Biochemist: The binder covers a mostly helical surface of a TetR family transcriptional regulator from Pseudomonadota.

The target sequence is MNMLNNREKLLIEGARVVHKYGLSATSVRDIAIAAGVPLGSFTNHFPSKDAFGLEVLERYRSRSEAEVQATLLNDQLRPLDRLSAYIDSARDFLNQNQMCDGCLCGNISAEANEHSDEIVDRVVRAFADDERSIAYCLWAAVEAGDLPPDTDVEDLAGFVLSSLQGAFLVAKVRRSPEPVNRFKRVLFARLGTGCPEA

The starting binder, a 78-residue minibinder, is PPDDSPEGRAEYDRRIRVAIARMRYFLEVGDLLQGLENLARRAEDYLEERPDEITDEQRAELEEVRAELLAAIEELRR

Here is the predicted structure of the unmutated complex.
Amino acid sequence: MNMLNNREKLLIEGARVVHKYGLSATSVRDIAIAAGVPLGSFTNHFPSKDAFGLEVLERYRSRSEAEVQATLLNDQLRPLDRLSAYIDSARDFLNQNQMCDGCLCGNISAEANEHSDEIVDRVVRAFADDERSIAYCLWAAVEAGDLPPDTDVEDLAGFVLSSLQGAFLVAKVRRSPEPVNRFKRVLFARLGTGCPEA
Amino acid sequence: PPDDSPEGRAEYDRRIRVAIARMRYFLEVGDLLQGLENLARRAEDYLEERPDEITDEQRAELEEVRAELLAAIEELRR
């Protein structure tokens, strides 16, 4: 019988279950059942659920990196159109299952106290990478004159990331992309008008 | 009132100053390959699009930062 090895079955099917139900809420037994492998097979391939979660996270981040390259780092787009495309791409990806799965990094962040330092640190680095890519885009907007020359780009990038993650969290609960759509409308109204309340 | 040469010149100088600052920032970050590639191209664009409208000082800075960007790109591609 020609079969995928049990480690790859765990990473393909287990990742889907972990993303959908959460790493904390998904047992090793649940992962093994989803993958169609014996329960003891998990411990043969992974020393812990957190070690498995780390490798699932790495695979998720490869897709996110390709998304960033196509949007935030795409100099063929006008600077603020890059940010718009990024938000749309992330929203549309998560909306393939009606926002119910959420952002894997955001999900892990909500459970951070239950994970090893290694997996928490990887999420910290993932957010730092995303902030730098957003900052790249915002710097291009300042250069083009689309944002004021005194814009605190690093602070604004951090705000955009945190707010987008908050929107994903609410969208997951509401099973609707509308919280992300609202975030985008409010963000771009402020970037375009530059007229905050006194 | 219509733009005049002093205001247009000031805006172009500002854009170059921001561009150089951006390039130096991402050189220090050091690991955003596609970003560094884009910024090297941006530096070349400033050097080639209006060669008579950049100062000798601006040209020297753009040439220096472009060389640093190209070196960083080569290092990341190894």

Structural biologist: It meets that surface with two helices. Every structure and outcome here is computed rather than measured.

Biochemist: In the first trial, could V18K boost affinity?

Structural biologist: No, predicted binding falls sharply. The binder's Val18, in helix 1, rests against the target's Trp139, Val142 and Glu143. Lysine yields no reliable bound model, perhaps because a long, charged side chain suits this largely nonpolar patch poorly.

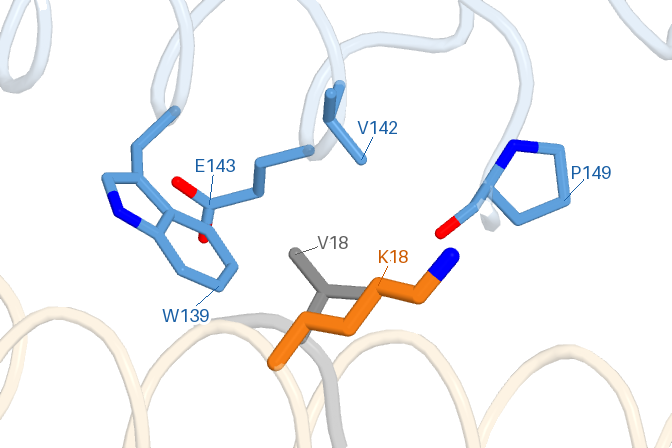
V18K near target Trp139, Val142, Glu143 and Pro149, with the old side chain gray, the new one orange and target residues blue. Dashes in these pictures mark polar contacts in a single prediction; the text goes by what most predictions agree on, which may be fewer bonds.

Biochemist: Would you keep A19K or drop it?

Structural biologist: Drop it; modelled binding suffers badly. The binder's Ala19 lies against target Glu143. Lysine might seem a good partner, but the complex becomes uncertain, possibly for lack of room.

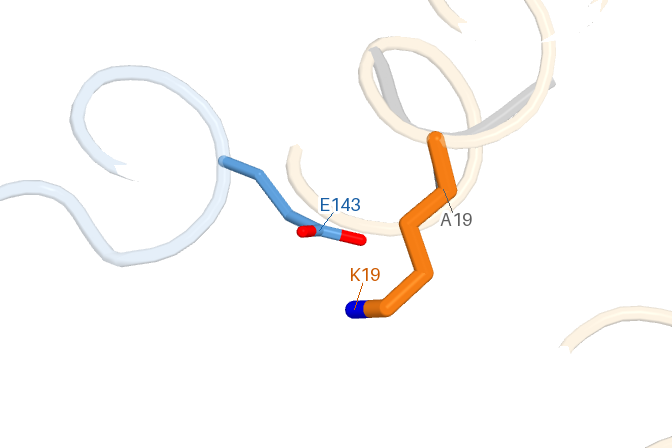
A19K beside target Glu143.

Biochemist: Would Q34S lose grip on the target?

Structural biologist: Yes, its predicted grip loosens greatly. Gln34, in binder helix 2, leans on target Gln69 and Leu73 and hydrogen-bonds to their backbone. Serine gives no dependable placement and may be too small to cover them.

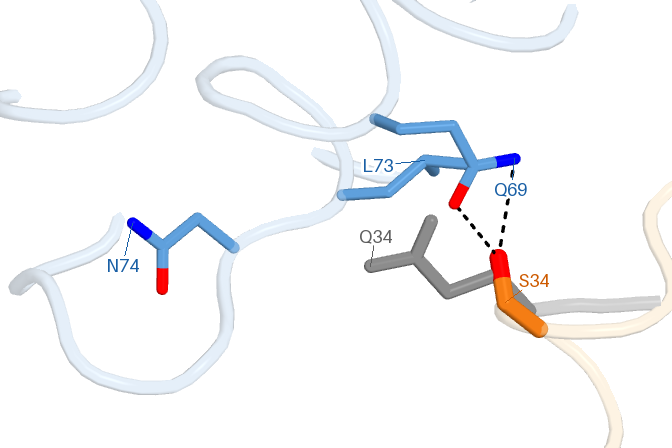
Q34S with target Gln69, Leu73 and Asn74.

Biochemist: Could R22A strengthen binding?

Structural biologist: Yes, the prediction improves, making this the parent, the design that further mutations build on. The binder's Arg22 contacts target Tyr136, Trp139 and Ala140, with a hydrogen bond to Tyr136 and a salt bridge to Glu143, but sits near the target's positive Arg82. Alanine keeps only Trp139. Relief from repulsion or crowding may outweigh the losses. Meanwhile, binder Phe26 gains contact with Arg132, and Asn38 settles against Tyr136 as Leu32 leaves it.

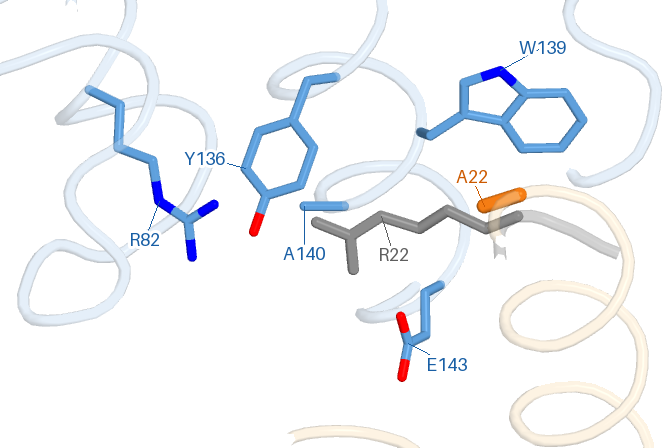
R22A among target Arg82, Tyr136, Trp139, Ala140 and Glu143.

Biochemist: Keep or drop D31A/G35M?

Structural biologist: Keep it as the parent; computed binding improves. The binder's loop residue Asp31 pairs with target Arg132 but lies near negative Asp129; alanine makes no lasting contact. In helix 2, Gly35 only grazes target Tyr136, whereas methionine reaches Leu73, Arg132, Ser133 and Tyr136, while binder Leu32 slips off Leu73. Filling that space plausibly helps, though neither mutation can be credited alone.

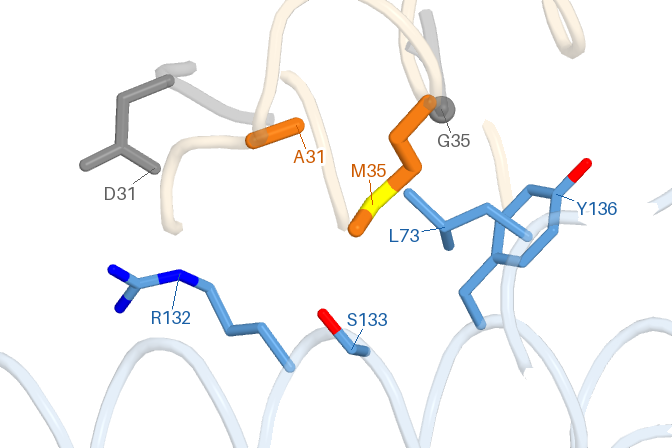
D31A/G35M with target Leu73, Arg132, Ser133 and Tyr136.

Biochemist: Would N38L/R42N loosen the grip?

Structural biologist: Yes, greatly, by prediction. In binder helix 2, Asn38 hydrogen-bonds to target Asp75, Tyr136 and the Leu73 backbone, and Arg42 forms a salt bridge with Glu143. The variant finds no convincing position. Leucine's side chain cannot make those hydrogen bonds, but either mutation could be responsible.

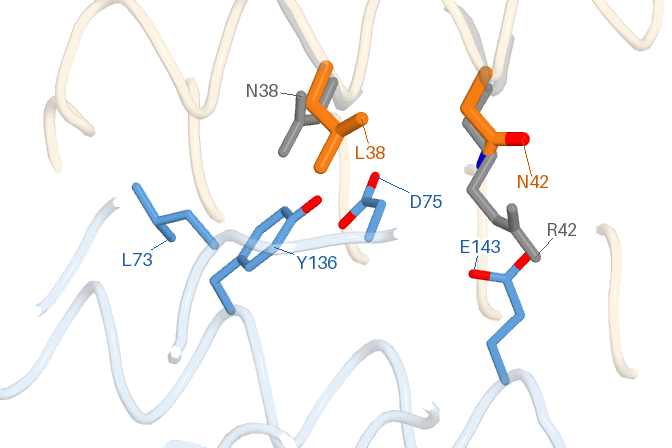
N38L/R42N laid onto the parent's pose, with target Leu73, Asp75, Tyr136 and Glu143.

Biochemist: Could N38D boost affinity?

Structural biologist: No, it is expected to reduce it severely. Aspartate keeps target Tyr136 but loses Asp75 and the Leu73 backbone, and binder Gln34 loses its backbone bonds and its contact with Gln69. The site probably needs asparagine's hydrogen-bond donor, and Asp75 would repel a negative charge.

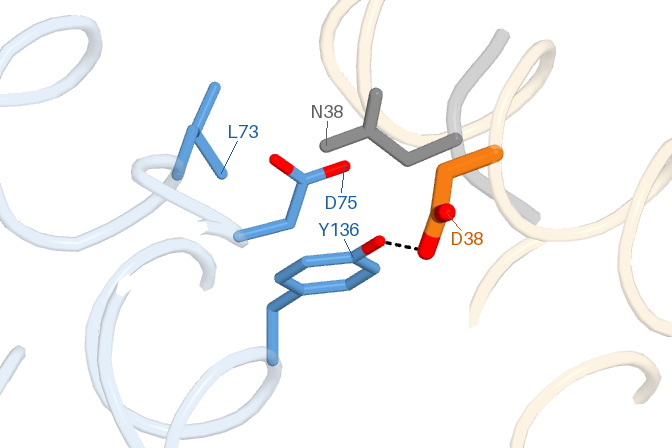
N38D with target Leu73, Asp75 and Tyr136.

Biochemist: Would you keep R14I/Y25E?

Structural biologist: Drop it; predicted binding is far weaker, with no trustworthy complex. In binder helix 1, Arg14 hydrogen-bonds to the backbone of target Val142 and Glu143, and Tyr25 lies against Trp139 and Glu154. Isoleucine cannot replace those bonds, and glutamate may repel Glu154; their effects cannot be separated.

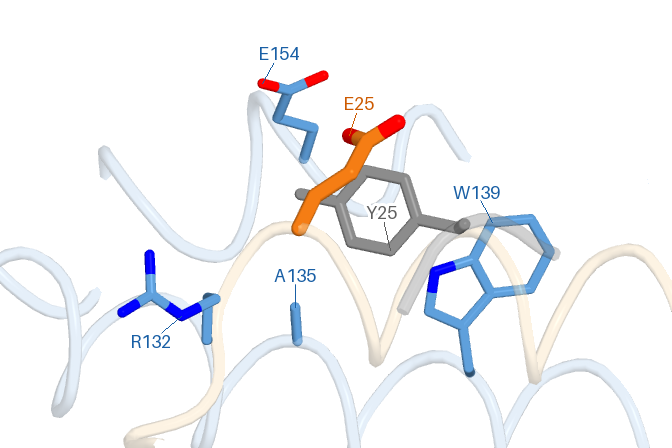
Y25E laid onto the parent's pose, with target Arg132, Ala135, Trp139 and Glu154.

Biochemist: Would L32N lose grip?

Structural biologist: No, the modelled grip tightens, and it becomes the parent. In the binder's loop, Leu32 now only brushes target Leu73 and Ser133, and asparagine only brushes Leu73. These contacts do not explain the gain.

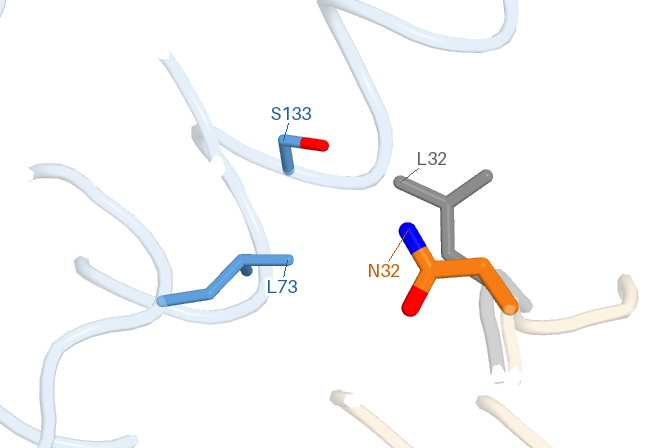
L32N near target Leu73 and Ser133.

Biochemist: Could R15Y enhance binding?

Structural biologist: No, it is predicted to reduce binding, so the parent stands. The binder's Arg15 touches target Glu143 and Ala144, hydrogen-bonding to the latter's backbone. Tyrosine retains only Glu143. Binder Arg14 gains contact with Pro149 but loses its bond to Glu143, and Tyr25 leaves Trp139, suggesting that the ring disturbs helix 1's seating.

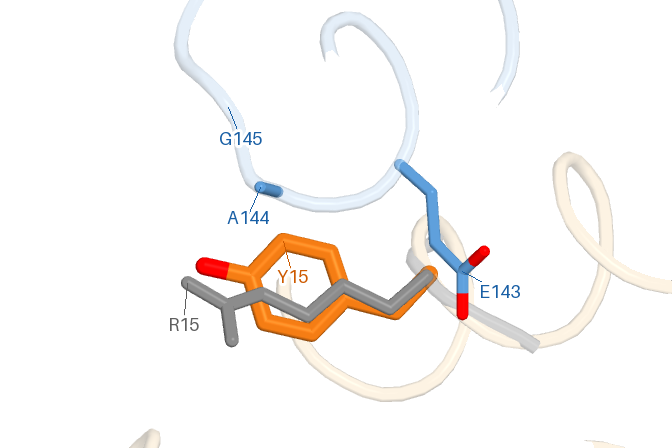
R15Y with target Glu143, Ala144 and Gly145.

Biochemist: Keep or drop Q34K?

Structural biologist: Either way; predicted binding hardly shifts, so the parent stays. Lysine loses glutamine's backbone hydrogen bonds but still lies against target Gln69 and Leu73, so those bonds seem dispensable.

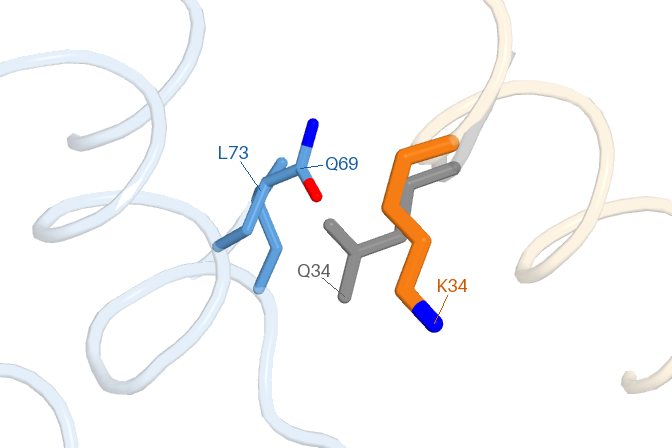
Q34K against target Gln69 and Leu73.

Biochemist: Would V29R/R42N weaken the hold?

Structural biologist: No, the computed hold is about the same, and we retain the parent. Binder position 29 trades contact with target Arg132 for a salt bridge to Glu154, while position 42 trades its Glu143 salt bridge for a hydrogen bond. The effects may cancel, or both may be small.

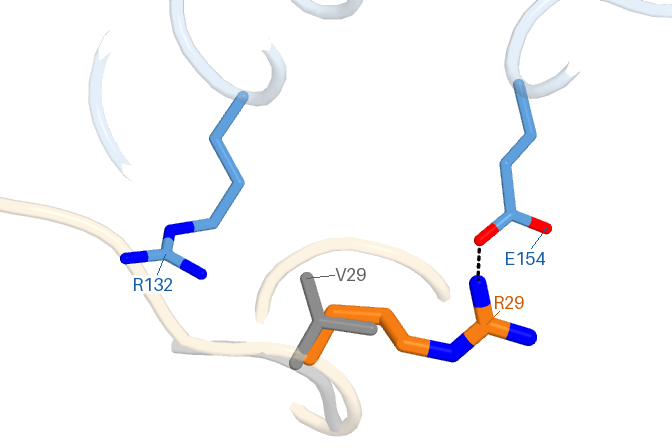
V29R with target Arg132 and Glu154.

Biochemist: Could V18R/A22V raise affinity?

Structural biologist: No, modelled affinity drops drastically. Arginine loses valine's contact with target Trp139 and merely skims Val142, Glu143 and Pro149. Binder Val22 still touches Trp139, and Tyr25 gains a hydrogen bond to Glu154, but Arg14 loses its backbone bonds and Ala21 leaves Trp139. The V18K result points toward position 18, though Val22 may contribute.

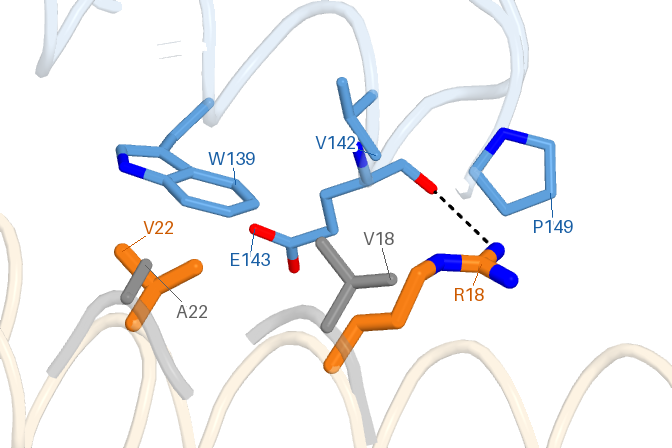
V18R/A22V with target Trp139, Val142, Glu143 and Pro149.

Biochemist: Would you keep R15M?

Structural biologist: Either way; modelled binding stays about level, and the parent remains. Like tyrosine, methionine keeps target Glu143 and loses Ala144, but its binder neighbors hold their contacts. Flexibility may matter more here than charge.

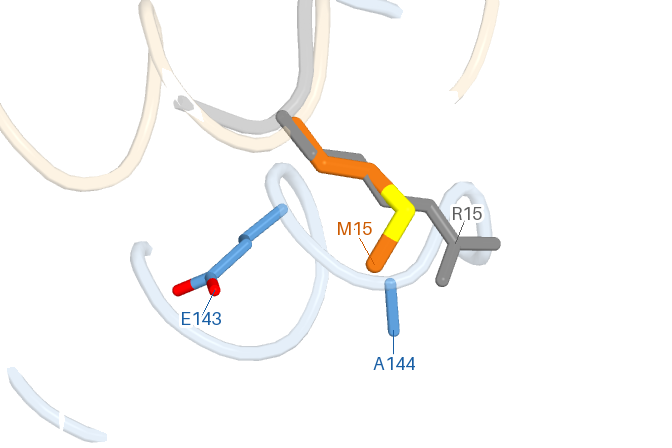
R15M with target Glu143 and Ala144.

Biochemist: Would Q34V lose grip?

Structural biologist: No, its predicted grip is much the same, so the parent stays. Valine forfeits the backbone hydrogen bonds but still contacts target Gln69 and Leu73. Enough bulk to cover them seems to be what counts, although serine's trial used an earlier parent.

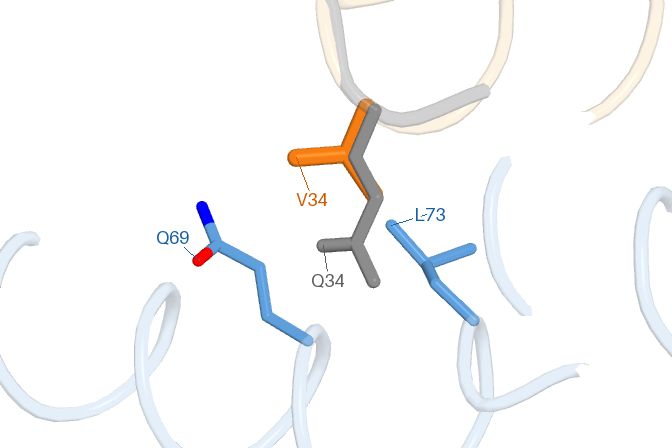
Q34V against target Gln69 and Leu73.

Biochemist: Which design is best overall?

Structural biologist: The one carrying R22A/D31A/L32N/G35M, with a confidently modelled interface and far better predicted binding than the start.

Its sequence is PPDDSPEGRAEYDRRIRVAIAAMRYFLEVGANLQMLENLARRAEDYLEERPDEITDEQRAELEEVRAELLAAIEELRR

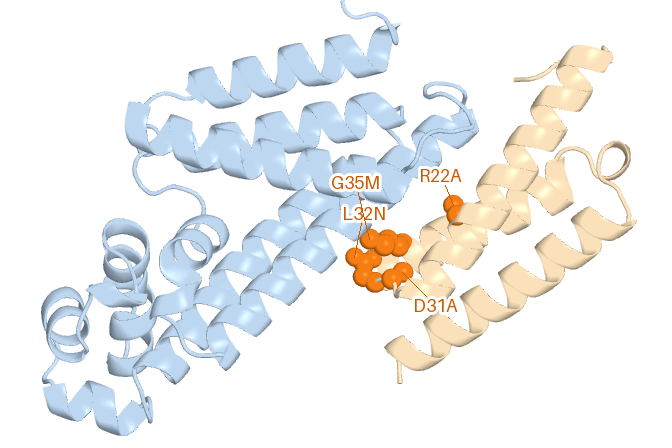
The whole final complex, with the target pale blue, the binder pale orange and side chains that differ from the start as orange spheres.

Biochemist: What does this target want from a binder?

Structural biologist: The predictions favor nonpolar cover for the target's Trp139 and Tyr136, supplied by binder Val18, a small Ala22, Tyr25, Phe26, Leu39 and Met35, which arrived together with Ala31. Around that, they favor Asn38's neutral amide beside target Asp75, a side chain larger than serine at binder position 34, a flexible one at 15 and asparagine over leucine at 32. Binder Arg14, Arg42 and Tyr46 provide polar contacts around target Glu143, though none is tested alone. The models argue against long, positive side chains at binder positions 18, 19 and 22, aspartate at 38 and tyrosine at 15.